The target is an MliC family protein from Paracoccaceae.

Target sequence: MKRVAALMASGALASGAWAQEPATVPLDYQCENGARFALALDRQDDLIYGAILGRPVLLEHVISGSGARYAERDAADRGGRYELWMKGDEAMLNWTTGEDSLTLLSGCRIVE

Starting binder sequence: RKVSKRKSQEIELLDKDGKKVYKAMVFLIIFKKSDDTYNLSVALFAKKKMKKKTFPDLTEEEAEERMENPDSEEYMEIYQDLFDEIEQ

Folding the sequences together gives this model.
Amino acid sequence: MKRVAALMASGALASGAWAQEPATVPLDYQCENGARFALALDRQDDLIYGAILGRPVLLEHVISGSGARYAERDAADRGGRYELWMKGDEAMLNWTTGEDSLTLLSGCRIVE
Amino acid sequence: RKVSKRKSQEIELLDKDGKKVYKAMVFLIIFKKSDDTYNLSVALFAKKKMKKKTFPDLTEEEAEERMENPDSEEYMEIYQDLFDEIEQ
Repeated sequence: MKRVAALMASGALASGAWAQEPATVPLDYQCENGARFALALDRQDDLIYGAILGRPVLLEHVISGSGARYAERDAADRGGRYELWMKGDEAMLNWTTGEDSLTLLSGCRIVE
Repeated sequence: RKVSKRKSQEIELLDKDGKKVYKAMVFLIIFKKSDDTYNLSVALFAKKKMKKKTFPDLTEEEAEERMENPDSEEYMEIYQDLFDEIEQ
């Protein structure tokens, strides 16, 4: 684990003249069984970042006929991929292996 | 544009005295724009907040070299920005 110290000595002096990054959308979900997880949608790159069960998750947009689907592209050594399916104000979190899909969490809604 | 390469890792954000520690995830994503042109996006996620910085118009070698060095001073602005936002 790398440790990165914040540079607090000079305060928050911004050095860049670059354009501001587009807004990101927090996705702080609470699901029917009480489980909770938080992600962030990056509208500019159409990606979702975050952590599930303490592990980093990067989800890429997948063409869908209904709602919005974001899935991990790398299968990795975990044997499957997370997929977030969002429709209306509800989402579900799936684990996909090949052609099979297992719903891990359902009835997930943004809290606030 | 198309995601060409991706990397993530866990880091700790520390204040100057090391008394406050925030666990964060760093995502580094290389997007191919054309045959010779790439962008590197660095996204930092902690405490339900995210900050992103994009390094545009890199060669493949420049993008990969930056991806391998998440400690570089080029990233310190985004690390500081997230730390400051968490502290608000």

All the structures and binding effects here come from computation, and none has been measured.

## K52I

The K52I variant is predicted to bind the target far worse than its parent, the starting design. K52 sits on the binder's fourth strand, where it lies against the target's D42, forms salt bridges with D42 and D45, and hydrogen-bonds to Q44. Isoleucine has neither the charge nor a side-chain donor for these interactions, and the variant cannot be placed on the target with confidence. We can infer that this acidic patch needs a polar partner. We keep the lysine.

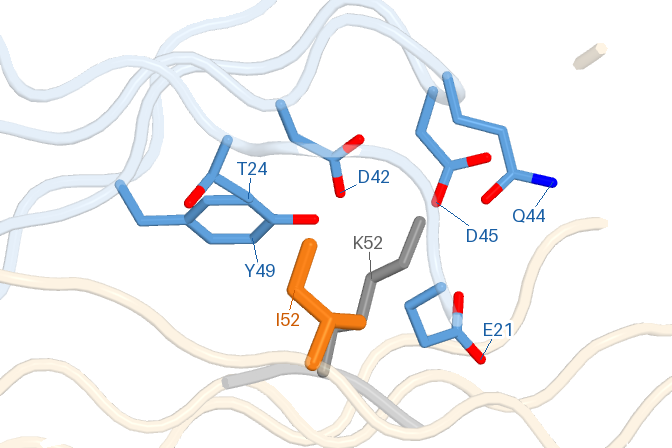
K52I near the target's D42, Q44 and D45, with the variant laid onto the parent's pose; the old side chain is gray, the new one orange and the target's residues blue. In every panel, a dashed line is a polar contact in that particular model; some don't hold up in repeat predictions, and the text doesn't count them.

## K52L

In the presence of K52L, predicted binding to the target appears greatly diminished. Leucine branches farther from the backbone than isoleucine and generally adopts more conformations, yet again no reliable binding mode emerges. Neither residue can pair with the target's D42 and D45, which points to the missing charge more than to a particular shape. The parent stays as it is.

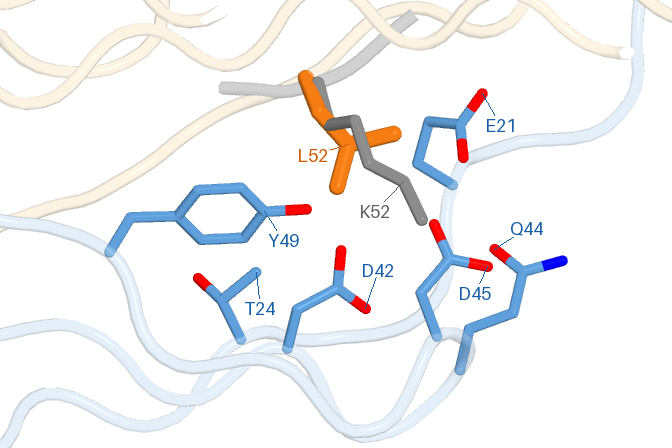
K52L laid onto the parent's pose, with the target's D42, Q44 and D45.

## S41L

Basically, S41L pushes predicted binding sharply downward. S41, on the binder's third strand, only grazes the target's D45, and with leucine there the complex becomes uncertain. So faint a contact does not explain so large a loss. One possibility is that a bulky, nonpolar group crowds the space beside D45, which the binder's K52 also needs to reach. Serine stays.

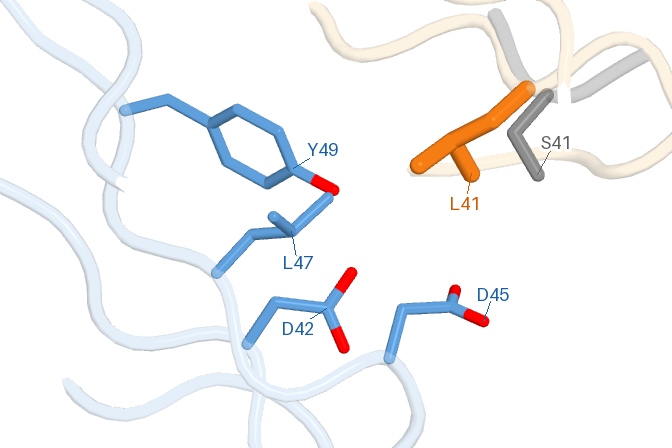
S41L with the target's D42, D45, L47 and Y49.

## R1L

The R1L variant is expected to bind the target worse. R1 is in the loop at the very start of the binder and, in this parent, makes only glancing contact with the target's D45. The leucine version has no dependable pose, so we cannot read its contacts. A purely nonpolar side chain may be a poor neighbor for that carboxylate. We stay with the starting design.

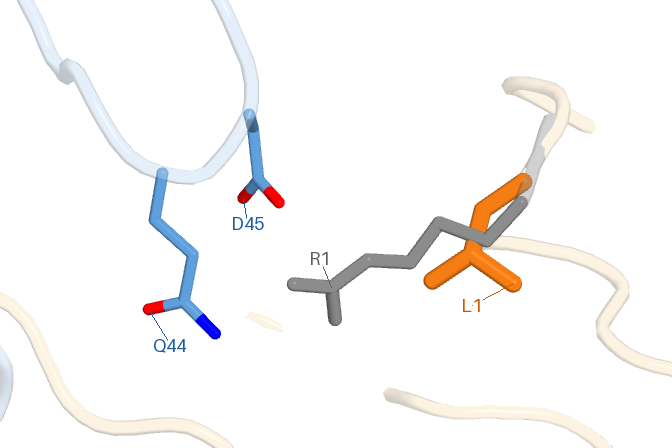
R1L beside the target's Q44 and D45.

## K52Y

With K52Y present, modelled binding appears severely diminished. Tyrosine does carry a hydroxyl that can donate a hydrogen bond, but it is neutral and sits on a rigid ring. It cannot reproduce the lysine's salt bridges to the target's D42 and D45, and the placement of the binder is again unresolved. Isoleucine, leucine and tyrosine all remove the positive charge, the likeliest common cause. K52 remains.

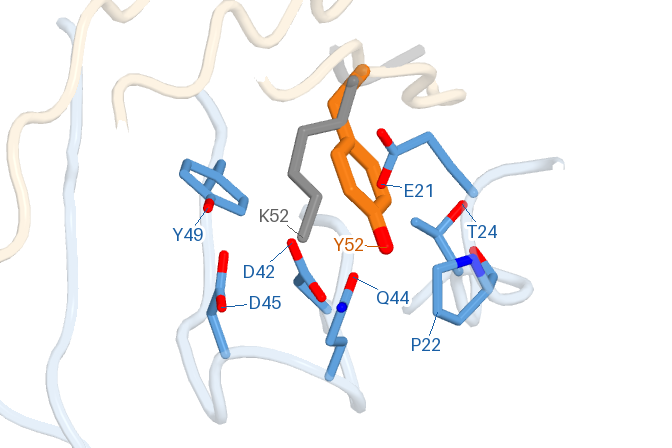
K52Y laid onto the parent's pose, near the target's D42, Q44, D45 and Y49.

## V3I

Basically, V3I pushes predicted binding upward. V3, on the binder's first strand, rests against the target's E60, and isoleucine does the same. Nearby, the binder's I29 picks up a contact with the target's L58. Isoleucine keeps the beta branching that suits a strand while adding one carbon, so it plausibly fills this edge of the interface more snugly. This variant becomes the parent.

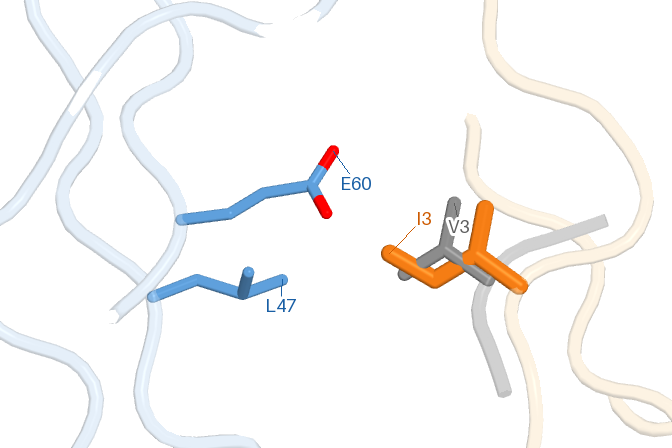
V3I with the target's L47 and E60.

## F27Y

The F27Y variant is computed to bind the target worse. F27, on the binder's second strand, covers a largely nonpolar patch made of the target's Y49, G50, P56, V57 and L58. Tyrosine keeps Y49 and G50 and adds a hydrogen bond to the G50 backbone, but gives up P56, V57 and L58. The binder's K48 also loses touch with the target's A38. Accommodating the hydroxyl seems to cost more in packing than its hydrogen bond returns, so we keep phenylalanine.

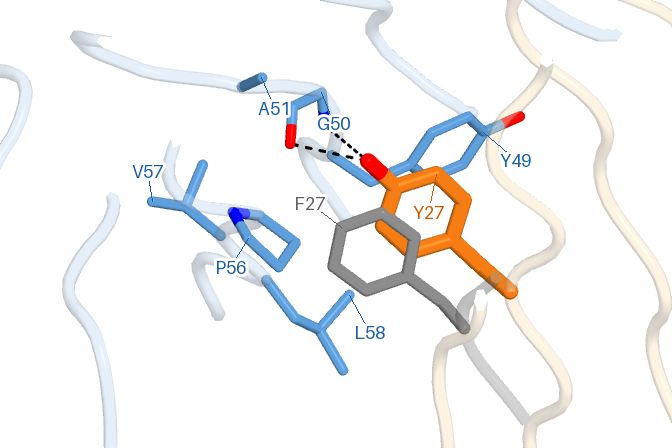
F27Y with the target's Y49, G50, P56, V57 and L58.

## Q80I

In the presence of Q80I, predicted binding appears unaffected. Q80, on the binder's second helix, hydrogen-bonds to the backbone of the target's L7 and lies against M8. Isoleucine makes no lasting contact with the target at all. Since these interactions can go without a clear penalty, this part of the target's N-terminal stretch probably contributes little. The replacement is not carried forward.

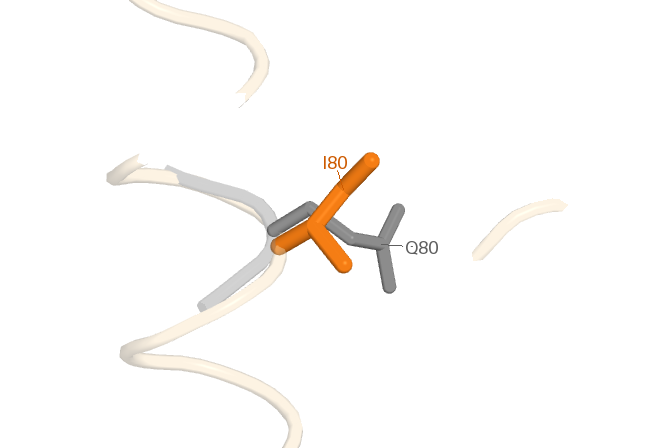
Q80I, with the old binder laid onto the new pose and no target residue close enough to draw.

## M50F

Basically, M50F moves computed binding upward. M50, on the binder's fourth strand, sits against the target's T24, A40 and Y49, and phenylalanine meets the same residues. The one change elsewhere brings the binder's R6 near the target's R73, a pairing of like charges that is unlikely to help. The gain may therefore come from fit: a flat, rigid ring can cover this surface with less loss of freedom than flexible methionine. The parent now carries V3I and M50F.

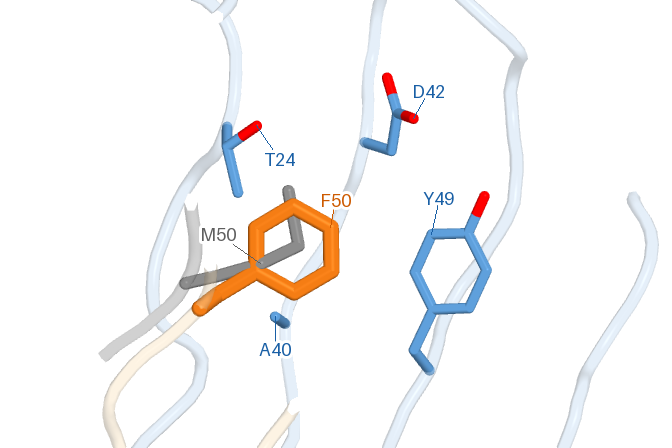
M50F with the target's T24, A40, D42 and Y49.

## K51V

The K51V variant is predicted to bind the target about as well as the parent. Side chains along a strand alternate between its faces, and the binder's position 51, between F50 and K52, has no persistent target contact as either lysine or valine. The binder does shift. Its F31 gains the target's L47 and its F50 gains D42, while its R6 moves away from L58 and R73 and its F27 loses G50. These changes apparently balance, and we leave K51 in place.

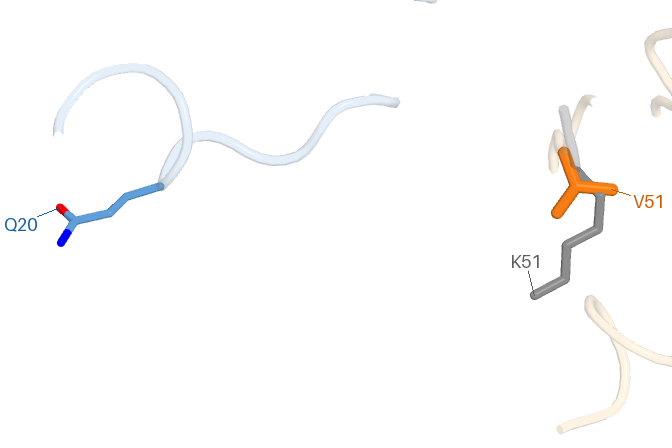
K51V with the target's Q20.

## M25Y

In the presence of M25Y, modelled binding appears enhanced. M25, on the binder's second strand, lies against the target's A51, R55 and P56. Tyrosine keeps all of these, extends to G54 and hydrogen-bonds to its backbone. Aromatic rings pack well against proline, and the added reach probably helps too. Unlike the tyrosine at binder position 27, this one gains its hydrogen bond without surrendering any packing. M25Y joins the parent.

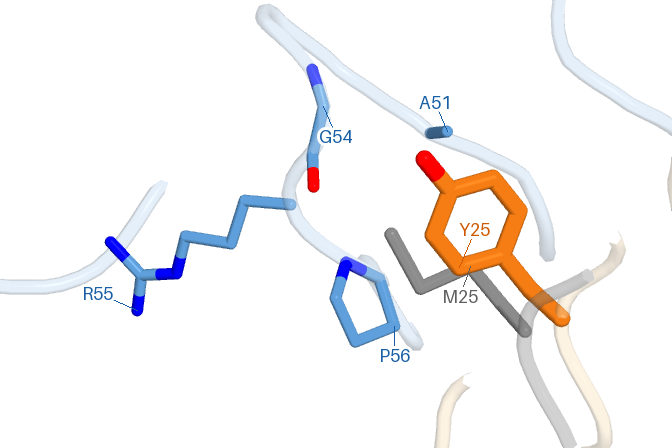
M25Y with the target's A51, G54, R55 and P56.

## R1Q

Basically, R1Q pushes predicted binding neither up nor down. In the current parent, the binder's R1 lies against the target's D45 and forms a salt bridge with it. Glutamine substitutes a neutral hydrogen bond to the same residue. Set beside the earlier leucine result, this suggests that position 1 benefits from a polar group but does not need a charge. The parent keeps arginine.

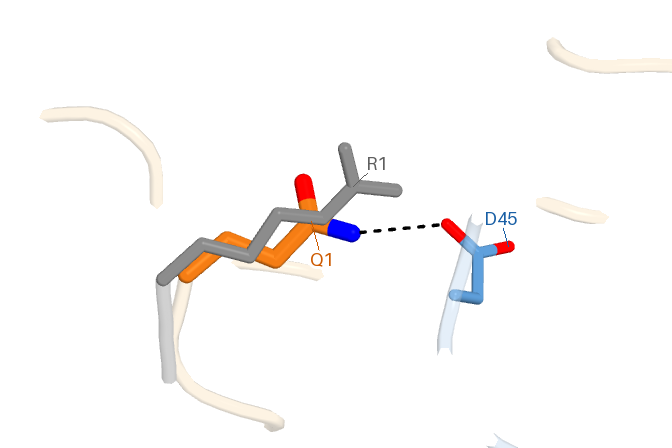
R1Q beside the target's D45.

## K51M

The K51M variant is expected to bind the target far worse. The binder's K51 only brushes the target's Q20 in this parent, and the methionine version yields no trustworthy pose. The contacts do not explain this. Loss of charge alone is not a sufficient account either, because valine was tolerated here, though in an earlier parent. We retain lysine.

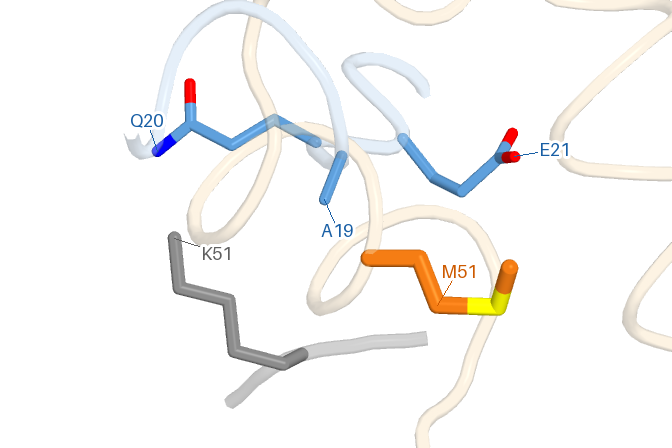
K51M laid onto the parent's pose, near the target's A19, Q20 and E21.

## L14P

With L14P present, computed binding appears unaffected. L14, on the binder's first strand, skims the target's A5, A6 and L7, while proline has no stable contact. The binder settles differently: its I29, F31 and F50 gain the target's Y49, L47 and D42, respectively. Meanwhile its R6 loses packing against E60, F27 loses G50, and Y25 loses its hydrogen bond to G54. Proline lacks a backbone NH and usually disrupts strand pairing, so its tolerance again suggests that the target's N-terminal stretch matters little. The parent is unchanged.

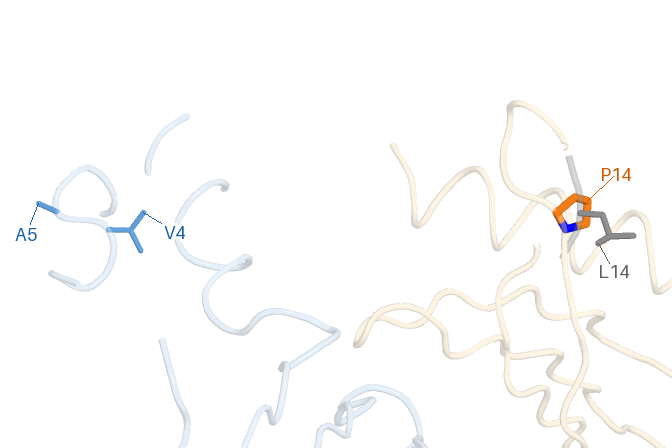
L14P with the target's V4 and A5.

## R6G

Basically, R6G pushes predicted binding steeply downward. R6, on the binder's first strand, lies along the target's L58, E60 and D74 and forms salt bridges with both acids. Glycine loses all of this, and the binder's I29 also loses the target's L47. A new backbone hydrogen bond between the binder's K16 and the target's M8 evidently does not compensate. Glycine removes charge and bulk together and may also loosen the strand, so we cannot separate these causes. R6 stays.

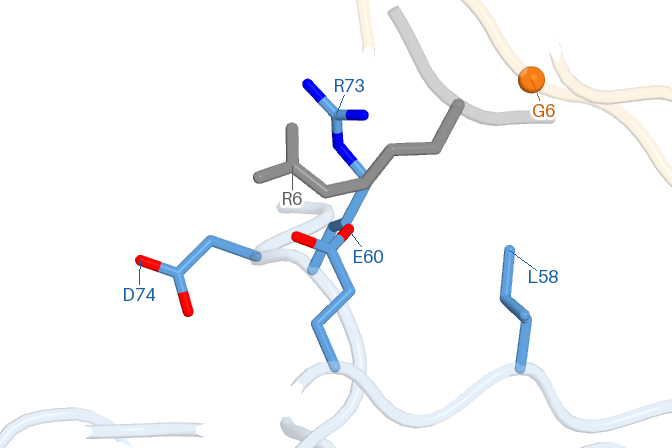
R6G with the target's L58, E60, R73 and D74.

## E10K

The E10K variant binds the target about as well, according to the prediction. E10, on the binder's first strand, has no consistent target contact in this parent. Lysine reaches the target's M1 and hydrogen-bonds to the backbone of G54. But as the pose shifts, the binder's Y25 loses its own hydrogen bond to G54, its R6 stops packing against D74, and its I29 trades the target's L47 for Y49. The new contacts seem merely to replace old ones, and we do not adopt the change.

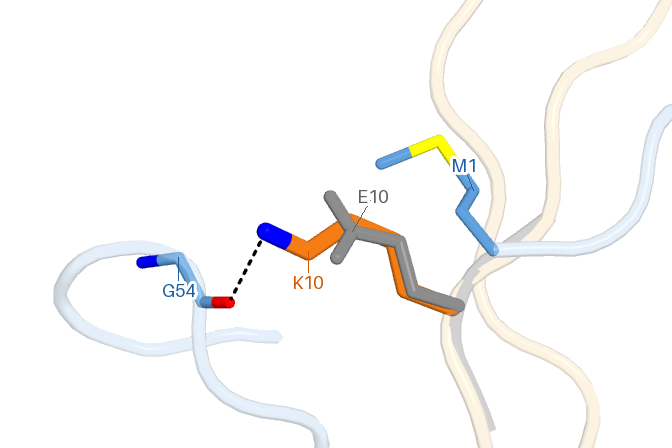
E10K with the target's M1 and G54.

## A43G

In the presence of A43G, predicted binding appears enhanced. A43, on the binder's third strand, touches the target's Y49, whereas glycine makes no sustained contact. The binder repositions, bringing its I29 onto Y49 and its F31 onto the target's L47. Its R6 gives up packing against E60 and D74, along with the salt bridge to D74. Removing the methyl group may make room for Y49 and let larger nonpolar side chains close in. This variant becomes the parent.

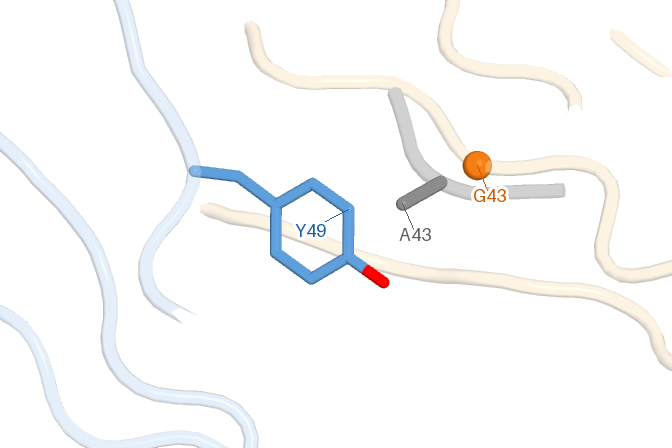
A43G beside the target's Y49.

## R1Q in the A43G parent

Basically, R1Q leaves modelled binding where it is. Once more, the salt bridge from the binder's R1 to the target's D45 gives way to a glutamine hydrogen bond. The same outcome in the repositioned binder supports the inference that either polar interaction will serve. Arginine remains.

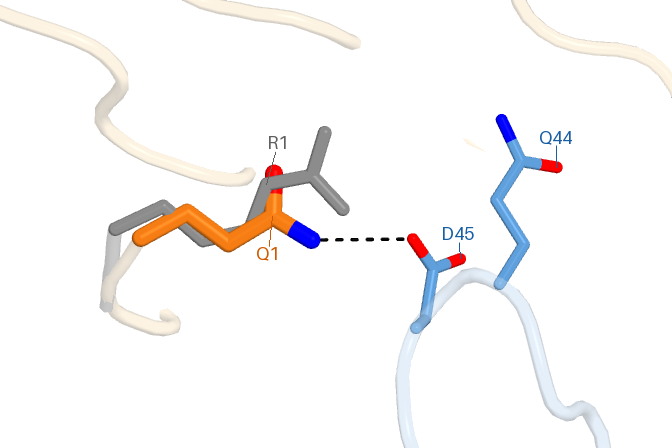
R1Q with the target's Q44 and D45.

## What the predictions favor

The best design carries V3I, M25Y, A43G and M50F. It is predicted to bind far better than the starting design, and its interface is modelled with confidence.

Final binder sequence: RKISKRKSQEIELLDKDGKKVYKAYVFLIIFKKSDDTYNLSVGLFAKKKFKKKTFPDLTEEEAEERMENPDSEEYMEIYQDLFDEIEQ

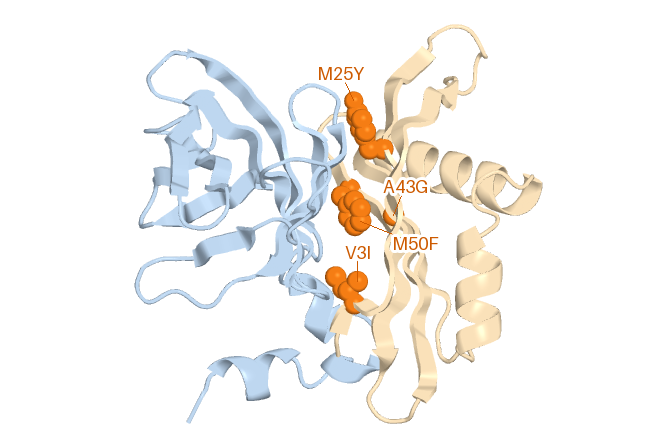
The whole final complex, with the target in pale blue, the binder in pale orange and the side chains that differ from the start as orange spheres.

The predictions favor a binder that lays aromatic and aliphatic side chains across the target's strands. Binder position 27 prefers phenylalanine to tyrosine over the target's Y49, P56, V57 and L58. Position 50 favors phenylalanine against T24 and Y49, and position 25 favors tyrosine against A51, G54 and P56, although its hydrogen bond does not persist in the final model. Isoleucine suits position 3, beside the target's L47 and E60, and glycine at 43 appears to let the surfaces settle together. The binder's I29, F31 and F45 extend this packing, but no variant tests them.

Around that core, the target's acidic residues call for positive partners. The predictions favor lysine at binder position 52 for the target's D42 and D45, and arginine at 6, which keeps its salt bridge to E60. The binder's K48 also pairs with the target's D28, though its importance is untested. Position 1 accepts arginine or glutamine next to D45.

The replacements to avoid, on these predictions, are uncharged, hydrophobic residues at binder position 52, leucine at 1 or 41, glycine at 6, tyrosine at 27 and, for reasons that remain unclear, methionine at 51. Contacts with the target's N-terminal stretch appear to offer little, so the priority is close packing around its Y49 and P56, with the flanking salt bridges preserved.